Client: Which surface of the target does this binder cover?

Consultant: The target is a nuclear transport factor 2 family protein from Betaproteobacteria. The 90-residue minibinder covers a helical stretch rich in charged side chains, along with neighbouring strands and loops. All structures and outcomes here are computed predictions, with no binding measurements behind them.

Client: The target sequence is: MPSPEQVVQAQLDAYNARDLDALLACYAADACMYAYPATLVAQGHAAIRERMRLRFAEPDLHAELRRRVVLGEVVIDDEIVTRNFPEGRGTQAMTMIYRVADGRIIDASVIAGTPVLDER

The starting binder is: MIEEEYEELKKLAKKYGFESMVKALKEATGEAAKQSVIPLFYYEALEKGMSKEKALEIVRLMVRVFGVDPDIVDELEAMSAEELRRIFDF

In round one, does D89→N improve or worsen predicted binding?

Consultant: Neither; it looks neutral, so the starting design remains the current lead. Binder D89 forms salt bridges with target R55 and R83 but sits near the like-charged E58. Asparagine hydrogen-bonds to those arginines instead, so lost attraction and relieved repulsion may cancel.

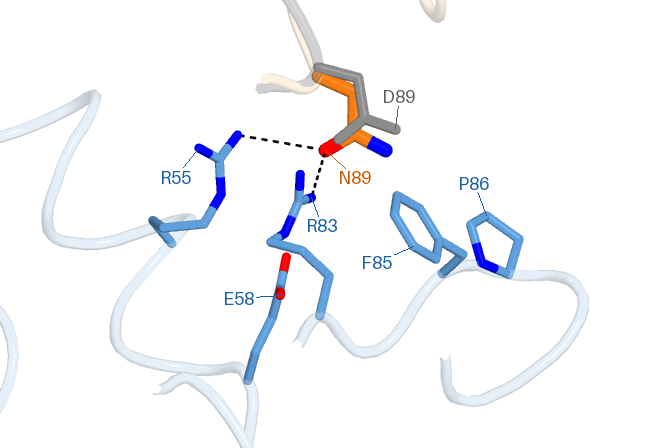
D89→N is shown with target R55, E58 and R83, the old side chain in gray, the new in orange and target residues in blue. Throughout, dashed lines are the polar contacts of just the one model drawn; a bond that most other predictions lack is treated as absent in the text.

Client: In the model, does V37→I tighten or loosen the complex?

Consultant: It tightens the complex and becomes the current lead. In binder helix 3, valine rests against target A47, while isoleucine also reaches A46. The extra carbon probably covers these small nonpolar side chains more fully.

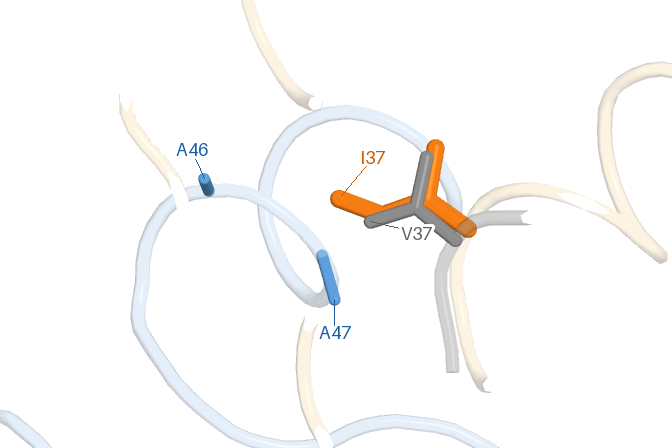
V37→I is shown with target A46 and A47.

Client: Would K23→E disrupt binding?

Consultant: No, predicted binding looks undisturbed, and the lead stays. Neither side chain at this helix 2 position holds a steady target contact. Binder E27 gains packing on target A46 and a salt bridge to R49, without evident benefit.

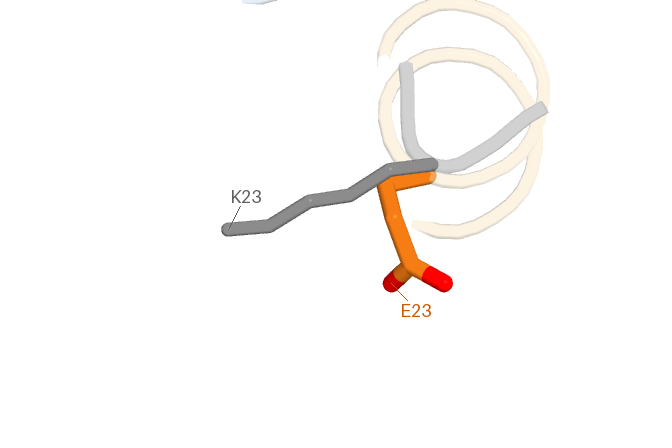
K23→E is shown with no target residue near enough to draw.

Client: Do S20→G and M21→R together impair binding?

Consultant: Yes, predicted binding is severely impaired, and the pair is dropped. In the lead's helix 2, S20 hydrogen-bonds to target E50 and R53, and binder M21 lies against E50. The variant cannot be placed reliably. Glycine removes the hydroxyl and may loosen the helix, while arginine could repel target R53, but their effects cannot be separated.

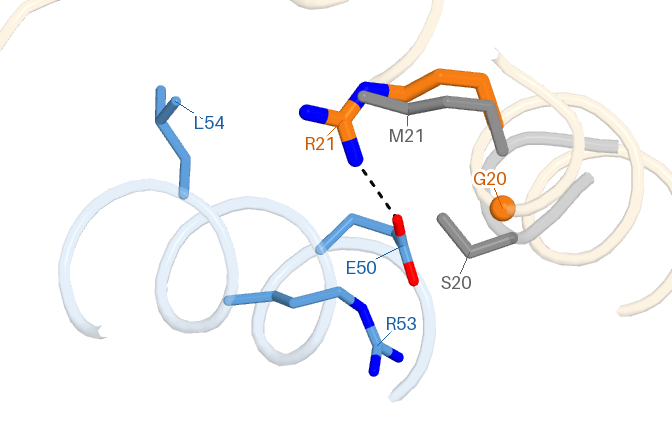
S20→G and M21→R are shown with target E50, R53 and L54.

Client: Is S20→N with F88→N deleterious to binding?

Consultant: Yes, it is predicted to be deleterious, so neither is kept. Binder N20 still hydrogen-bonds to target E50, but not R53. In the lead's helix 6, F88 lies against target L54 and R55, its backbone bonding to R55; N88 only grazes R51 and R55. Binder Y43 replaces binder L40 against target L54. Either mutation could be responsible.

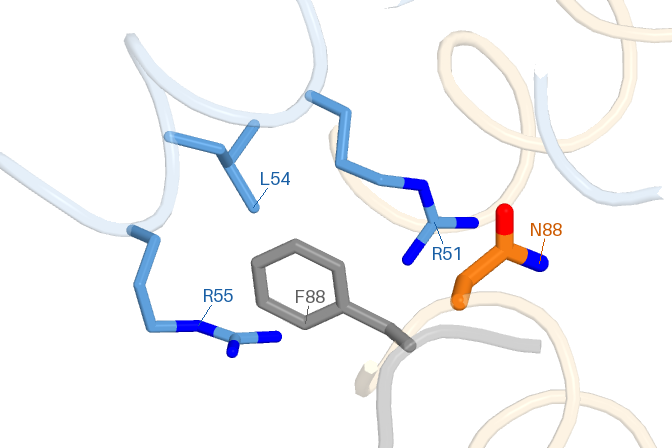
F88→N is shown with target R51, L54 and R55.

Client: Can you tell me whether L40→I with E44→D improves or worsens binding?

Consultant: Neither; the prediction is neutral, and the lead stands. In helix 3, binder L40 touches target E50, R51 and L54, whereas isoleucine retains only R51. The shorter binder D44 keeps target L54 but loses the salt bridge to R53, and binder S20 also lets go of R53. New packing, of binder M21 on target L54 and binder F88 on target V41, may compensate.

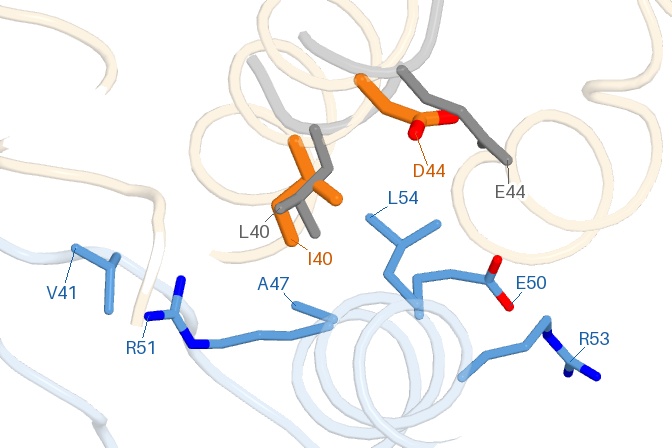
L40→I and E44→D are shown with target E50, R51, R53 and L54.

Client: Does S20→R with M21→R tighten or loosen the modelled complex?

Consultant: It loosens it greatly and is discarded. No dependable arrangement emerges to replace the lead's contacts with target E50 and R53. Adjacent arginines may be too bulky or too positive beside target R53, despite the acidic E50.

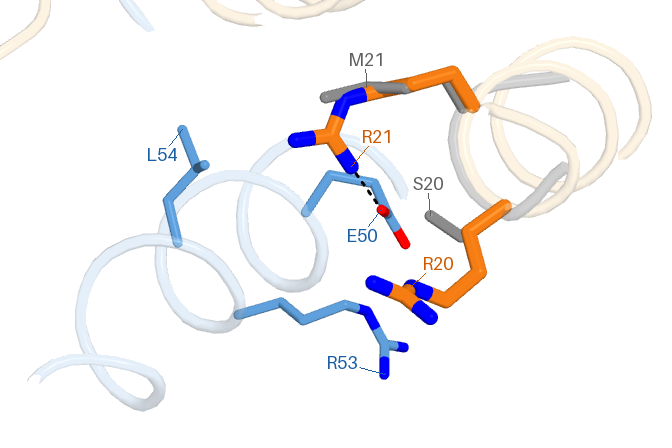
S20→R and M21→R are shown with target E50, R53 and L54.

Client: Would A32→F with A33→M disrupt binding?

Consultant: Yes, predicted binding is badly disrupted, so the alanines stay. In binder helix 3, A32 skims target L40 and Q43, and binder A33 skims target Q43 and A47. Larger side chains might crowd this spot, but the variant's placement is too uncertain to confirm that.

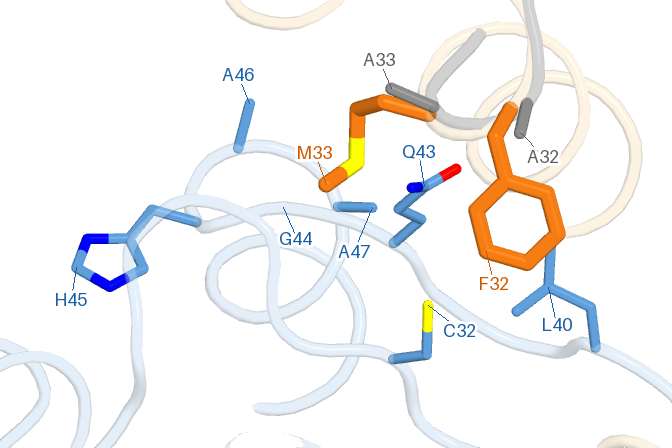
A32→F and A33→M are overlaid on the earlier design's pose, with target L40, Q43 and A47.

Client: Does S36→E with F90→V impair binding?

Consultant: Yes, heavily in the model, and the pair is set aside. Binder S36 touches target A42 and bonds to the Q43 backbone; glutamate adds packing on target L40 and V41 and a bond to the A42 backbone. At the binder's tail, valine keeps F90's contacts with target A35, V110 and R55 but loses V41 and M94. Binder helix 2 also loses contacts. Burying a charge, or shedding this packing, may outweigh the gains.

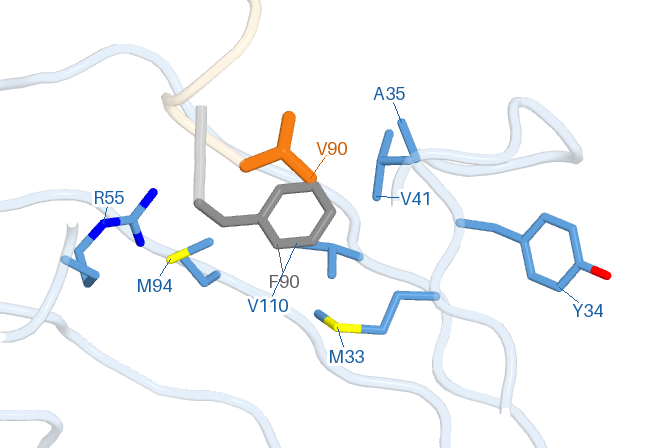
F90→V is shown with target A35, V41, M94 and V110.

Client: Is A32→Y with F90→Q deleterious?

Consultant: Yes, strongly deleterious to predicted binding; the lead is unchanged. Tyrosine puts a ring where alanine just brushes target L40 and Q43, and glutamine replaces a ring lying on the target's nonpolar strand residues. With no trustworthy pose, contacts cannot say which matters.

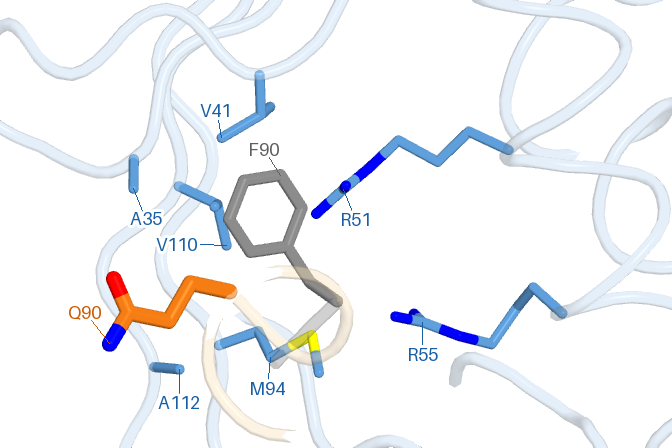
F90→Q is shown with target A35, V41, M94 and V110.

Client: Does F88→K improve or worsen predicted binding?

Consultant: Neither; it looks neutral and is not adopted. Lysine keeps the packing on target L54 and the backbone bond to R55, though not the packing on R55. It gains a salt bridge to target E58 while approaching the positive R83. Its long carbon chain apparently substitutes for the ring.

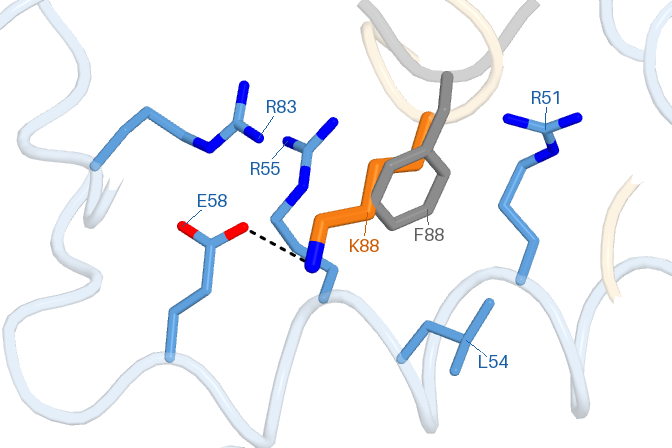
F88→K is shown with target L54, R55, E58 and R83.

Client: In the model, does A32→K with F90→T tighten or loosen the complex?

Consultant: It tightens it, and both mutations join the current lead. Binder K32 settles against target L40 and Q43, which alanine hardly reaches, and the backbone of binder A33 gains a hydrogen bond to Q43. Binder T90 gives up F90's nonpolar packing and backbone bond to target R55, hydrogen-bonding to R51 instead. Flexible lysine may fit where rings do not, though neither mutation can take sole credit.

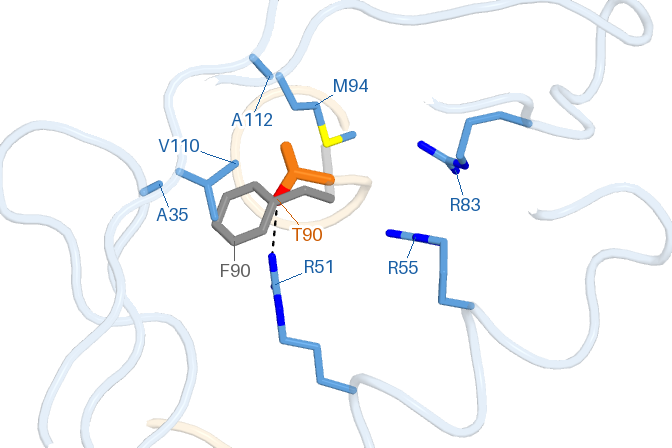
F90→T is shown with target A35, R51, R55, M94 and V110.

Client: Would M21→A with I87→W disrupt binding?

Consultant: No, it enhances predicted binding, and both are carried forward. Binder A21 retains little of methionine's contact with target E50. In helix 6, I87 only grazes the target, whereas W87 lies on target V41, hydrogen-bonds to the backbone of target L40, and bonds through its own backbone to R51. Tryptophan's broad ring and NH plausibly suit an exposed strand, but alanine may contribute too. The gain comes despite binder D89 losing its salt bridge to target R55.

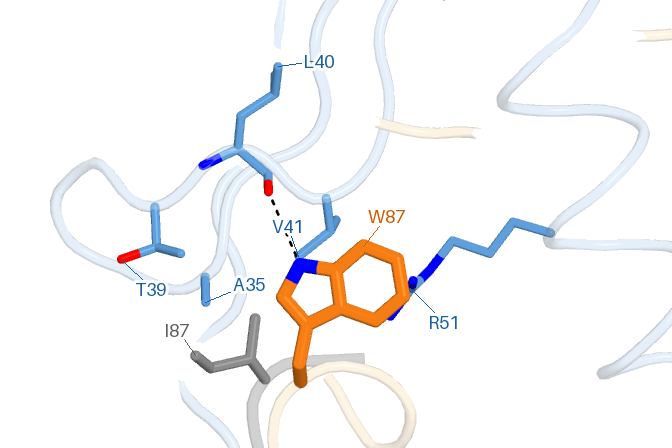
I87→W is shown with target L40, V41 and R51.

Client: Does E44→M with F88→M impair binding?

Consultant: Yes, predicted binding is impaired, and neither is retained. Binder M44 stays on target L54, losing both the salt bridge to R53 and the like-charge encounter with E50. Binder M88 keeps its backbone bond to target R55 but loses that to R51, along with the packing on L54 and R55. That lost packing is a plausible cause, though it is not isolated.

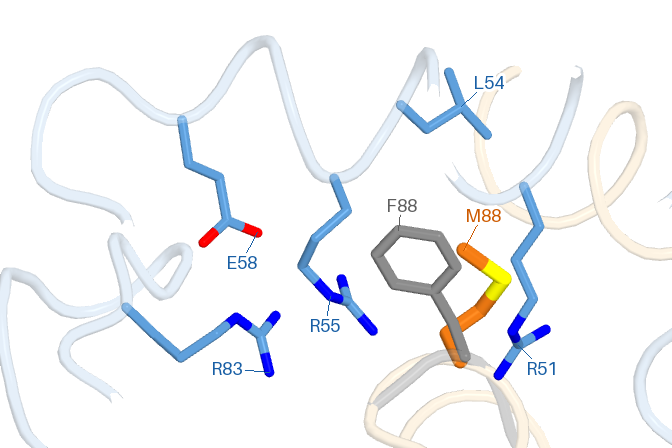
F88→M is shown with target R51, L54 and R55.

Client: Is S20→V with R85→V deleterious?

Consultant: Yes, binding is expected to weaken, so the lead holds. Binder V20 touches target R53 but lacks serine's hydrogen bonds to E50 and R53. In helix 6, binder V85 keeps target P86 but loses arginine's salt bridge to target E87. Binder K32, A33 and W87 also lose contacts. Stripping polar groups from beside charged partners is probably costly.

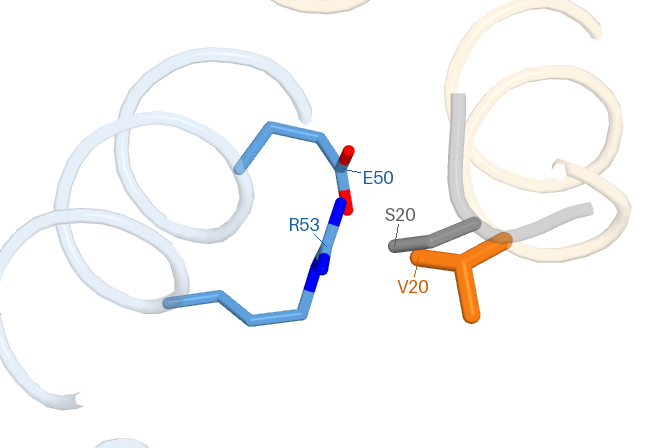
S20→V is shown with target E50 and R53.

Client: Can you tell me whether E44→T improves or worsens binding?

Consultant: Neither; it is predicted to be neutral, and E44 stays. Threonine still meets target L54, giving up the salt bridge to R53 while escaping the like charge of E50. The charge at this position seems dispensable.

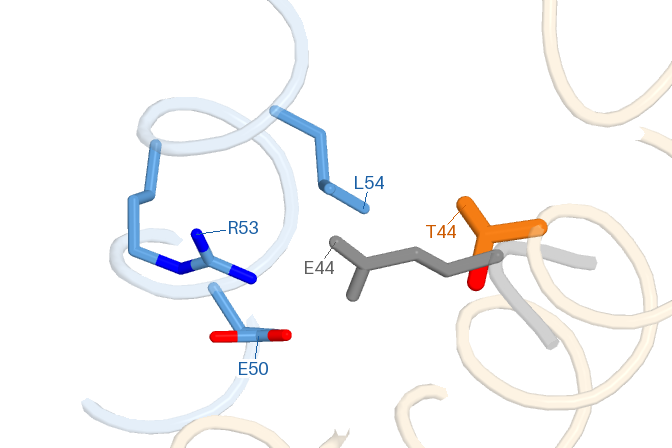
E44→T is shown with target E50, R53 and L54.

Client: Does F88→Y tighten or loosen the complex?

Consultant: Neither; the modelled complex is about as tight, and F88 remains. Tyrosine preserves the packing on target L54 and R55 and the backbone bonds to R51 and R55. It adds a hydrogen bond to R55, perhaps offset by binder L40 leaving target L54.

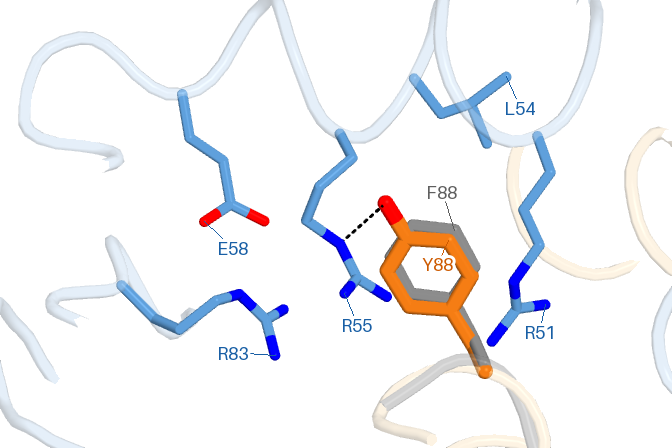
F88→Y is shown with target R51, L54 and R55.

Client: Which design comes out best overall?

Consultant: The one carrying M21→A, A32→K, V37→I, I87→W and F90→T. It is predicted to bind far better than the start, with a confidently modelled interface.

Its sequence is: MIEEEYEELKKLAKKYGFESAVKALKEATGEKAKQSIIPLFYYEALEKGMSKEKALEIVRLMVRVFGVDPDIVDELEAMSAEELRRWFDT

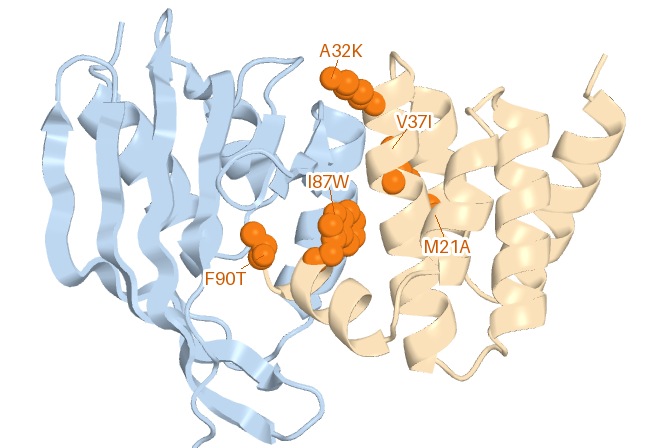
The final complex is shown with the target in pale blue, the binder in pale orange and side chains that differ from the start as orange spheres.

Client: What does this target want from a binder?

Consultant: Along the target's helix, the predictions favor nonpolar packing bordered by polar contacts. Binder I37 covers target A46 and A47, the only gain traced to a single mutation. Binder L40 lies across target E50, R51 and L54, and a small hydroxyl side chain at binder position 20 bonds to E50 and R53. Binder position 44 tolerates glutamate or threonine, and position 88 accepts phenylalanine, tyrosine or lysine, all touching target L54.

On the strands, they favor a long, flexible binder K32 against target L40 and Q43, a small S36 bonding to the target backbone, and an aromatic W87 on target V41. Binder K32 arrives with T90, and W87 with A21, so credit is shared. Position 90 need not be aromatic: threonine ends up on target A35 and V110. Nearby, binder R85 and D89 pair with target E87 and R83, although asparagine also serves at 89.

The predictions disfavor replacing binder S20, arginine at 21, rings at 32, methionine at 33, glutamate at 36, valine at 85, and side chains at 88 that leave target L54. Each of these warnings comes from paired mutations, so each is provisional.